Student: The target is the Hedgehog/Intein (Hint) domain-containing protein from Acetobacter.

Target sequence: MNIRPGAEIRRGLFTDPYVAPDLFTLRPIVGRELRGELIHRGEPVAEIDGPEILSFHQMADYGWLFLTCGGLEEDFPIATLLSEKFSVLDGAPFPVLPPIGMPNDIWRSGDAAISARFPVMGEEFELQVSPKSTGLLRRSTQWIHIRRILA

Starting minibinder: MRLIYKIKVDEDDDDDALLPVVYALLRDDSFSDDFIERYVEAVIEQYADLEDADVEVEIDHENKIITITIDD

Predicted starting complex, target first:
């Protein structure tokens, strides 16, 4: 990873290179400050966690993955997976603690995988999508699997 | 071995980076118990170096108590 000393690192909307950056927007919901209304081509299609989109990605043929901020003072990213028909398939928080906070770089690391780097402590996580249950309780299918990448 | 921790979650503490986040999630009532449990389980698994341990988290929302069971 080639980061120049002193260079300003800015968080932006990180999307796949073949996807229009304005394909999705998030509109606030009155009275529900920690959620947003997802807009696709001018039409509301879903309600998801978080007031602000960080990035969105196609995940193989499963659907669309959205990364949002949680909207909390001690904040962290939240991932939401929607099917191609915009049904919510799963939602998962990134397992980060203060002061790690929010990522400054998000990239595609596989057909159904993305990675994120957090400048605080240099933490890196990979998010993979698959329709497998991995929870101890097994009450629902977990599609989103986030793991810390150890150096 | 099975270890069970019951922790009263309240706003005033100081120390642990995990508990203030959990308190904020519980206070807001915008997040389900399953979501909060998933967060806590994942954090413990990622940072507590518990390679072969099963971690289960249950939330008593009424009393604001978290029960963490670690079974290795």
């Amino acid at each position: 990873m080639n980061i120049r000393p002193g260079a300003e690192i800015r968080r932006g909307l990180f999307t796949d290179p073949y996807v229009a950056p304005d394909l999705f927007t998030l509109r606030p919901i009155v009275g529900r400050e920690l959620r947003g209304e997802l807009i696709h081509r001018g039409e509301p299609v879903a309600e998801i966690d978080g007031p602000e989109i960080l990035s969105f990605h196609q995940m193989a043929d499963y659907g669309w993955l959205f990364l949002t901020c949680g909207g909390l003072e001690e904040d962290f990213p939240i991932a939401t997976l929607l099917s191609e028909k915009f049904s919510v398939l799963d939602g998962a928080p990134f397992p980060v603690l203060p002061p790690i906070g929010m990522p400054n770089d998000i990239w595609r690391s596989g057909d159904a995988a993305i990675s994120a780097r957090f400048p605080v402590m240099g933490e890196e996580f990979e998010l993979q999508v698959s329709p497998k249950s991995t929870g101890l309780l097994r009450r629902s299918t977990q599609w989103i699997h986030i793991r810390r990448i150890l150096a | 071995m099975r270890l069970i921790y019951k922790i009263k979650v309240d706003e005033d503490d100081d120390d642990d980076a995990l508990l203030p986040v959990v308190y904020a999630l519980l206070r807001d009532d915008s997040f389900s118990d399953d979501f909060i449990e998933r967060y806590v389980e994942a954090v413990i698994e990622q940072y507590a170096d518990l390679e072969d341990a099963d971690v289960e988290v249950e939330i008593d929302h009424e009393n604001k108590i978290i029960t963490i069971t670690i079974d290795d």

The structures and binding outcomes we discuss are all computed predictions, not measurements.

What happens with A to P at position 17 and A to K at position 24 of the binder?

Tutor: This mutant ranks about level with the start, which remains the incumbent. Loop position 17 only grazes target L97 and P98, as either alanine or proline. In helix 1, K24 brushes target E74 where alanine had no steady partner, while binder L25 loses target L72.

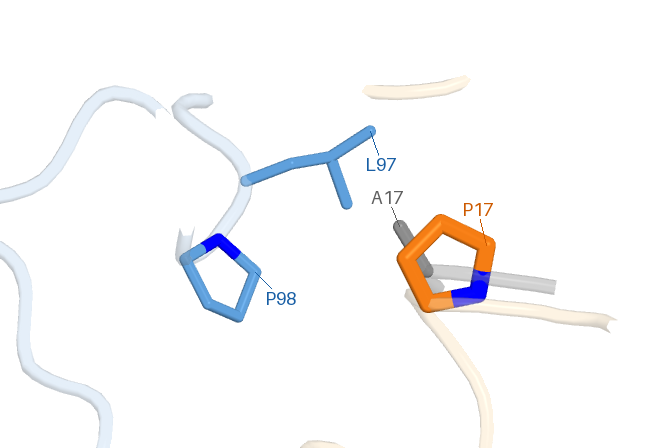
A to P at position 17 beside target L97 and P98, with the old side chain gray, the new one orange and target residues blue. Only one of the repeated predictions is pictured each time, with dashes for its possible hydrogen bonds; the text follows the consensus of the predictions, so the two can differ.

Student: What about R to F at position 38?

Tutor: It is predicted to bind far worse. In helix 2, R38 forms a salt bridge with target D90, hydrogen-bonds to the backbone of G91 and I144, and rests against A92 and Q142. Phenylalanine has neither the charge nor the hydrogen-bond donors, which probably explains why the mutant has no reliable placement.

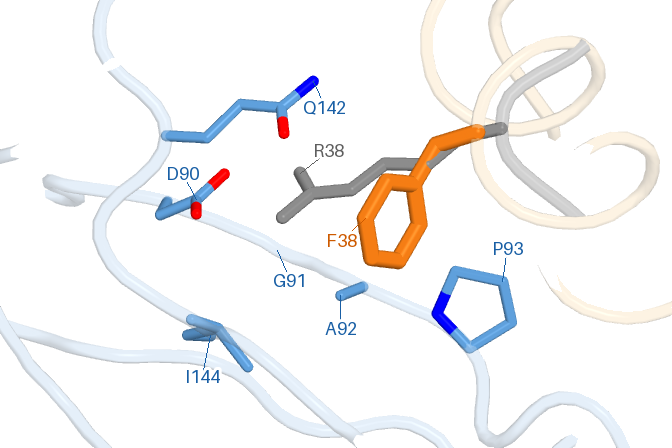
R to F at position 38, overlaid on the earlier pose, with target D90, G91 and I144.

Student: And F to L at position 31 with Q to D at position 46?

Tutor: The predicted effect is strongly negative, and the binding geometry becomes uncertain. Both sit in helix 2: F31 lies against target L34 and I78, while Q46 touches target P95 and R147 and hydrogen-bonds with R148. With both changed at once, neither can take the blame alone.

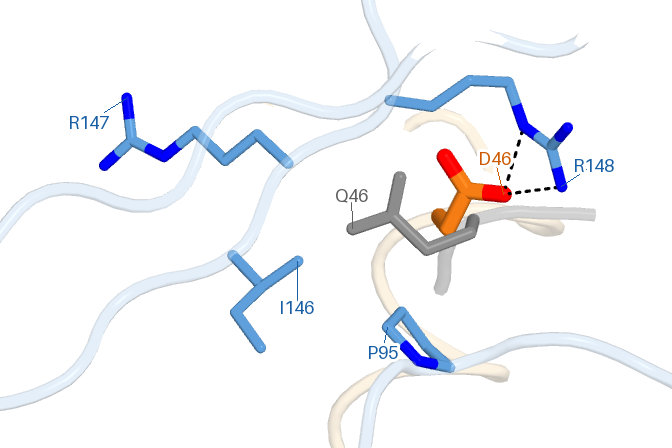
Q to D at position 46, with target P95, R147 and R148.

Student: How does Y to M at position 39 fare?

Tutor: The modelled interaction gets much weaker, with no dependable pose. Y39, in helix 2, lies on target P93 and P95 and hydrogen-bonds to the V96 backbone. Aromatic rings stack well on prolines, and methionine lacks both ring and hydroxyl, so either loss could matter.

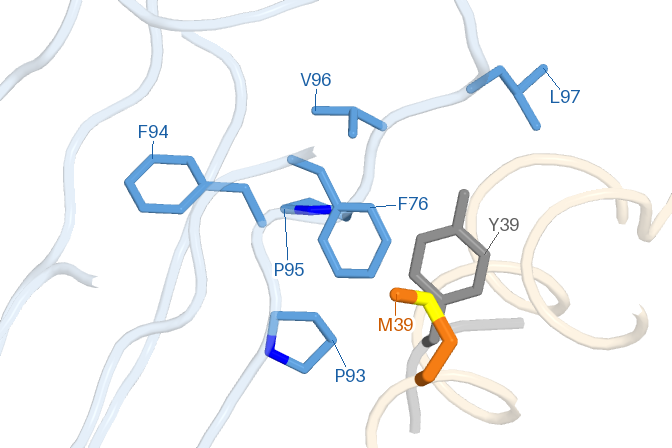
Y to M at position 39, with target P93, P95 and V96.

Student: What does A to L at position 42 do?

Tutor: Predicted affinity is essentially unchanged. Alanine and leucine both meet target P95 from helix 2, so the larger side chain seems to fit without finding a new partner.

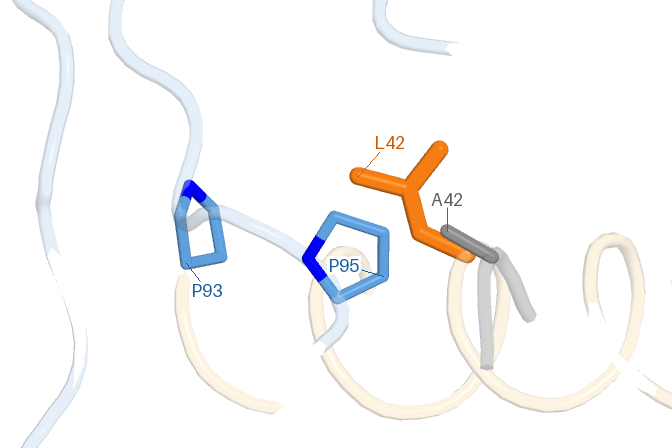
A to L at position 42, with target P93 and P95.

Student: And D to L at position 54?

Tutor: It ranks about the same. On binder strand 2, aspartate only skims target L136, whereas leucine settles against it. That is a natural hydrophobic pairing, but it brings no clear benefit, and the edit is not kept.

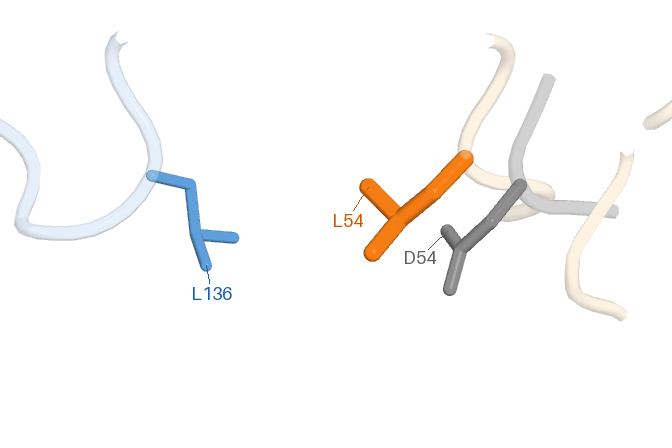
D to L at position 54, beside target L136.

Student: What about D to V at position 28 with A to Q at position 42?

Tutor: The pair is expected to reduce affinity. Loop position 28 still touches target L34, and position 42 still touches target P95. Binder F31 gains target D49, while binder L18 loses target L97. These small changes don't clearly explain the decline or single out either edit.

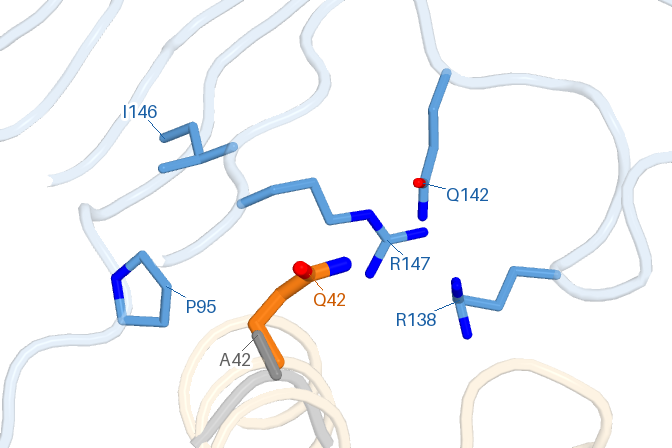
A to Q at position 42, with target P95, Q142 and R147.

Student: How about R to H at position 38?

Tutor: This mutant ranks far worse and cannot be placed with confidence. Histidine can form hydrogen bonds, but it is shorter and mostly uncharged, so it probably cannot bridge target D90 and the nearby backbone as arginine does.

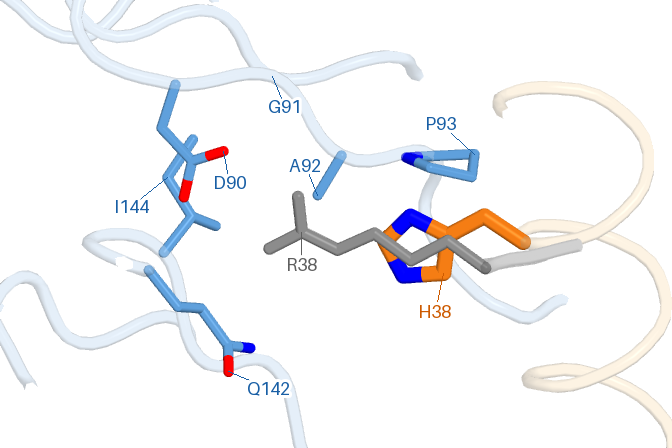
R to H at position 38, with target D90, G91 and I144.

Student: And D to N at position 28?

Tutor: The predicted effect is neutral. Asparagine keeps aspartate's contact with target L34, and binder S30 picks up target R35. The negative charge here appears dispensable.

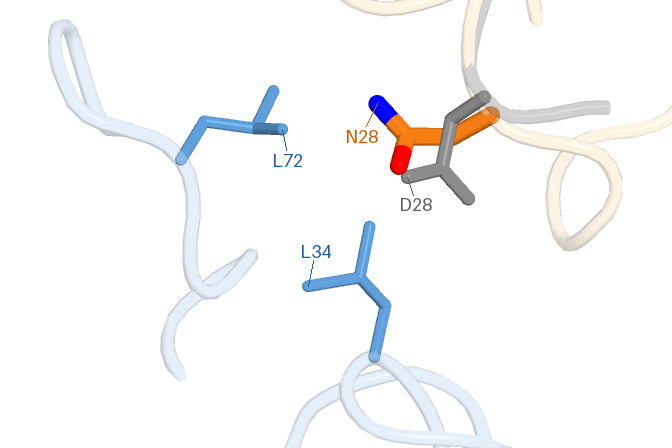
D to N at position 28, with target L34 and L72.

Student: What comes of Q to D at position 46 with Y to K at position 47?

Tutor: The modelled interaction is about as strong as before, so the start stays the incumbent. D46 trades glutamine's packing and hydrogen bonds for a salt bridge with target R148. Its helix 2 neighbour at position 47 moves from R148 to target L97, and binder Y39 exchanges target P95 for F76. Aspartate is thus tolerable at 46, at least beside this lysine.

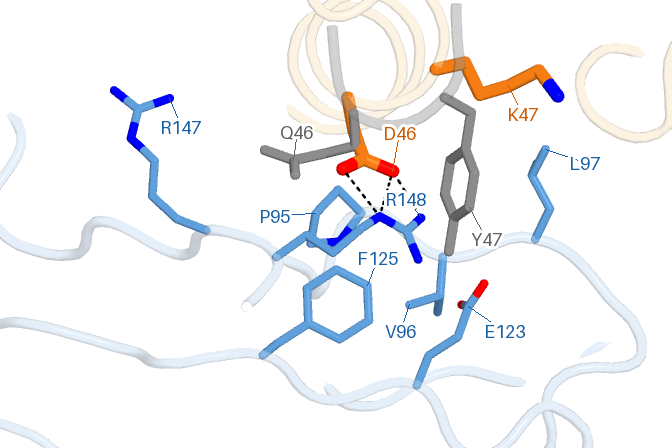
Q to D at position 46 and Y to K at position 47, with target P95, L97 and R148.

Student: And Q to F at position 46?

Tutor: Affinity is expected to drop sharply, and no trustworthy pose emerges. Glutamine and aspartate can each make a polar link to target R148. Phenylalanine's side chain can make neither a comparable hydrogen bond nor a salt bridge, and may also be too bulky.

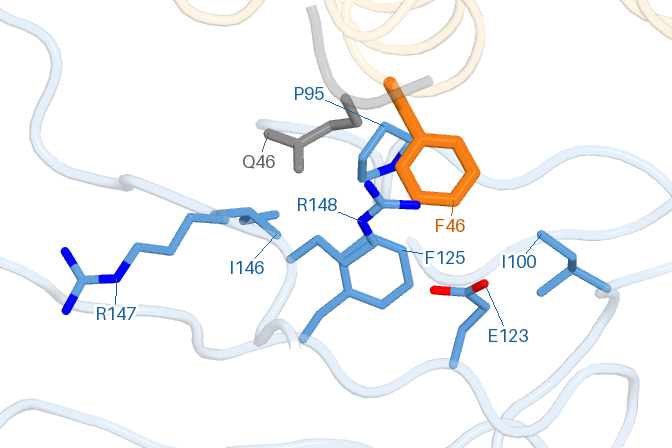
Q to F at position 46, with target P95, R147 and R148.

Student: What about D to M at position 28 with R to Q at position 38?

Tutor: It is predicted to bind much worse, with its placement unresolved. Glutamine cannot reproduce the salt bridge to target D90, making it the likelier culprit given the other results at 38. Methionine's effect near target L34 can't be separated out, though.

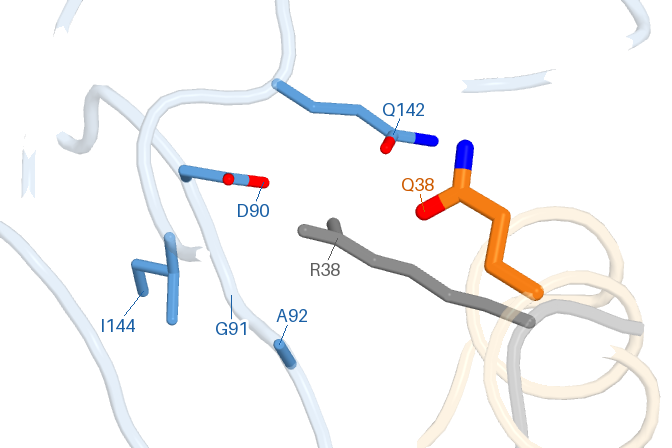
R to Q at position 38, overlaid on the earlier pose, with target D90, G91 and I144.

Student: And R to N at position 38 with E to I at position 56?

Tutor: The predicted effect is heavily negative, again without a credible pose. Asparagine is short and neutral, probably a poor partner for target D90. The strand 2 edit replaces a glutamate that rests on target L137, and it may contribute too.

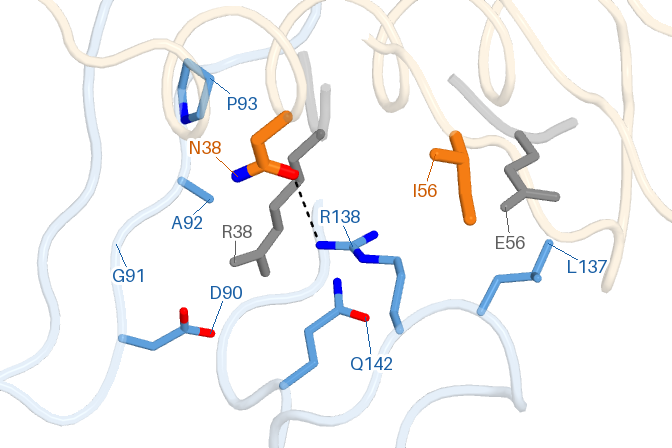
R to N at position 38 and E to I at position 56, with target D90, Q142 and L137.

Student: How does F to Y at position 31 with V to A at position 43 turn out?

Tutor: It ranks worse, and its orientation is uncertain. Tyrosine adds a hydroxyl to the ring that lay against target L34 and I78. Alanine shortens a helix 2 side chain that covered target P95 and L97, possibly leaving a gap. Either edit could be responsible.

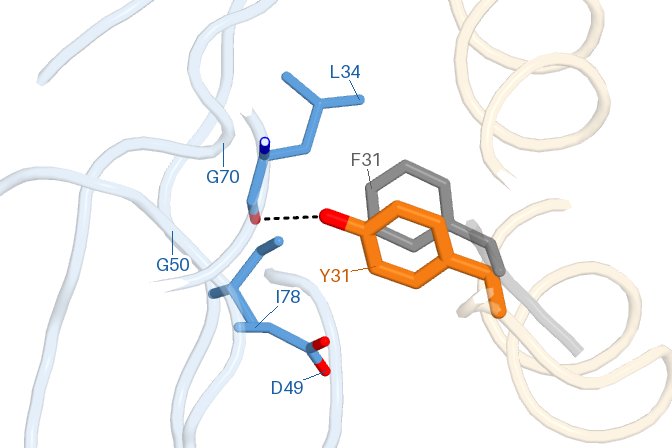
F to Y at position 31, with target L34, D49 and I78.

Student: What about F to E at position 31?

Tutor: This edit is expected to enhance affinity, and the mutant becomes the incumbent. Phenylalanine's packing on target L34 and I78 disappears, and glutamate only grazes target R35, but the binder shifts position. Its L19 now meets target E74 and D75, and its E11 forms a backbone-to-backbone hydrogen bond with target M1. Meanwhile, binder L18, V21 and L25 let go of target L97, P98 and L72, respectively. The gain probably comes from this rearrangement more than from any bond glutamate makes itself.

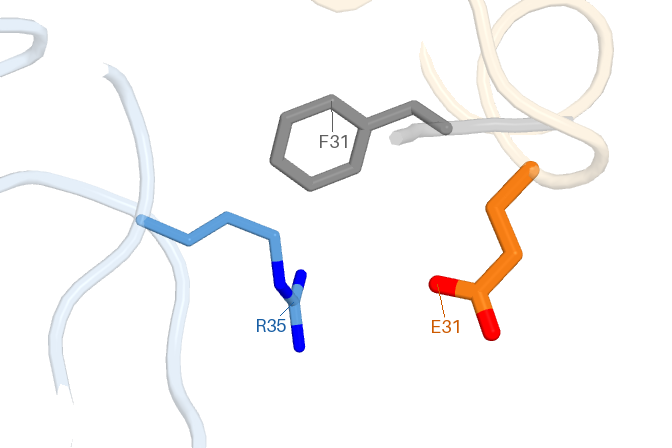
F to E at position 31, with the old binder overlaid on the new pose, beside target R35.

Student: On that incumbent, what does A to K at position 24 do?

Tutor: The modelled interaction becomes far weaker, so the edit is dropped. Lysine reaches target L72 where alanine had no steady contact, but the pose moves again. Binder E11 and V22 lose target M1, and binder P20 loses target P93. The same edit was part of a neutral pair on the starting design, so its cost may depend on how helix 1 sits.

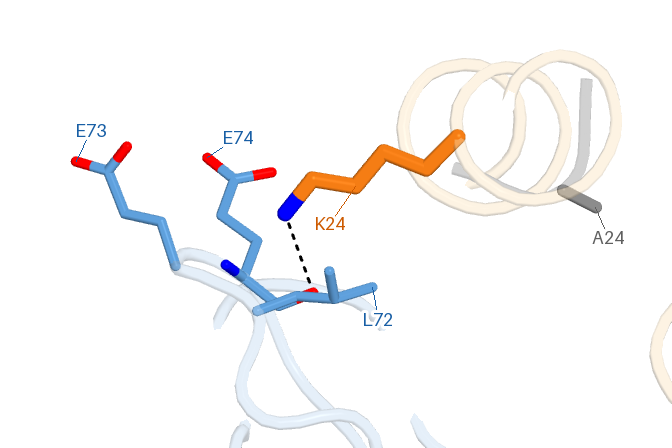
A to K at position 24, with the old binder overlaid on the new pose, near target L72, E73 and E74.

Student: And F to M at position 35?

Tutor: That mutant is predicted to bind worse than the incumbent. From helix 2, F35 spans target F76, I78 and P93, while methionine keeps only P93. A broad, rigid ring seems to cover this hydrophobic patch better than a slender chain.

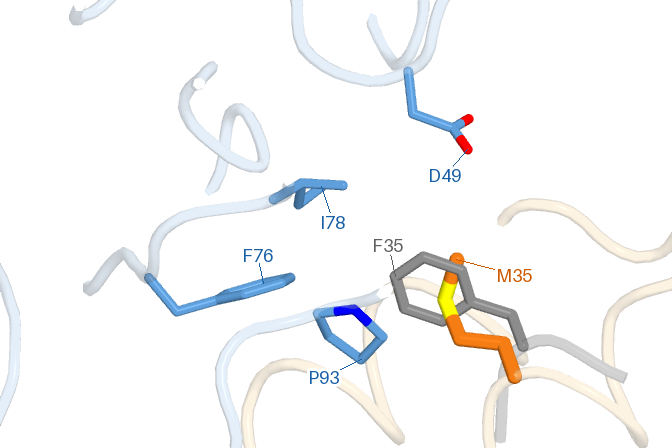
F to M at position 35, with target F76, I78 and P93.

Student: What about L to F at position 25 with S to A at position 30?

Tutor: The predicted effect is positive, and this mutant takes over as incumbent. Neither position 25 in helix 1 nor position 30 in the loop touches the target steadily, before or after. The contacts therefore don't explain the gain, and neither edit can be credited alone.

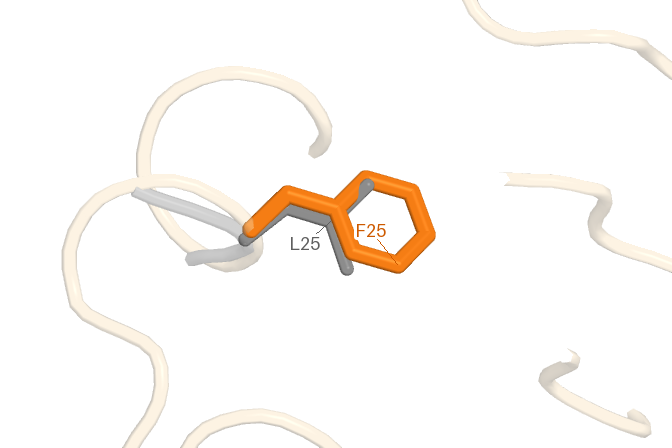
L to F at position 25, with no target residue close enough to be drawn.

Student: Which design is best overall?

Tutor: That last mutant, which ranks far better than the start and has a confidently predicted interface. It carries F to E at position 31, L to F at position 25 and S to A at position 30.

Final sequence: MRLIYKIKVDEDDDDDALLPVVYAFLRDDAESDDFIERYVEAVIEQYADLEDADVEVEIDHENKIITITIDD

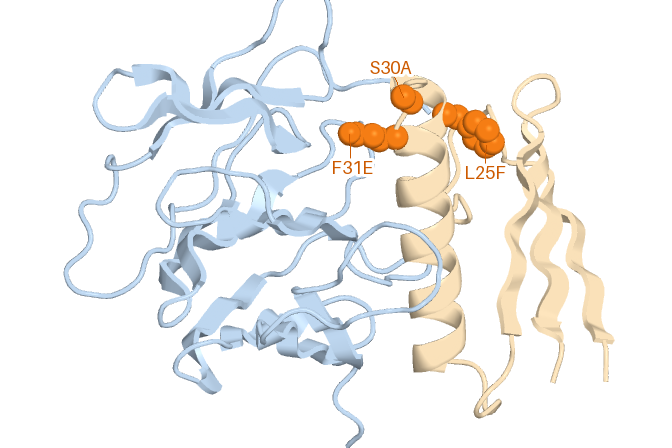
The final complex, with the target pale blue, the binder pale orange and side chains that differ from the start as orange spheres.

Student: So what does this target want from a binder?

Tutor: The predictions favor a helix 2 that combines polar anchors with aromatic packing. They call for arginine at 38, facing target D90 and the neighbouring backbone; tyrosine at 39, over target P93 and P95; and phenylalanine at 35, across target F76, I78 and P93. Position 46 suits a polar partner for target R148, either glutamine or, alongside K47, aspartate. Position 42 accepts alanine or leucine, and glutamate is preferred to phenylalanine at 31.

In the final model, helix 1 also carries the interface. Binder L19, P20 and V22 cover the region around target M1, L72 and F76, Y23 hydrogen-bonds to target D49, and R27 forms a salt bridge with D49. None of those positions was edited, so their preferences are untested.

The predictions argue against replacing binder R38, putting methionine at 35 or 39, or placing phenylalanine at 46, and against lysine at 24 once E31 is present. They also show that a new contact alone need not help, because what the rest of the interface keeps or loses can matter more.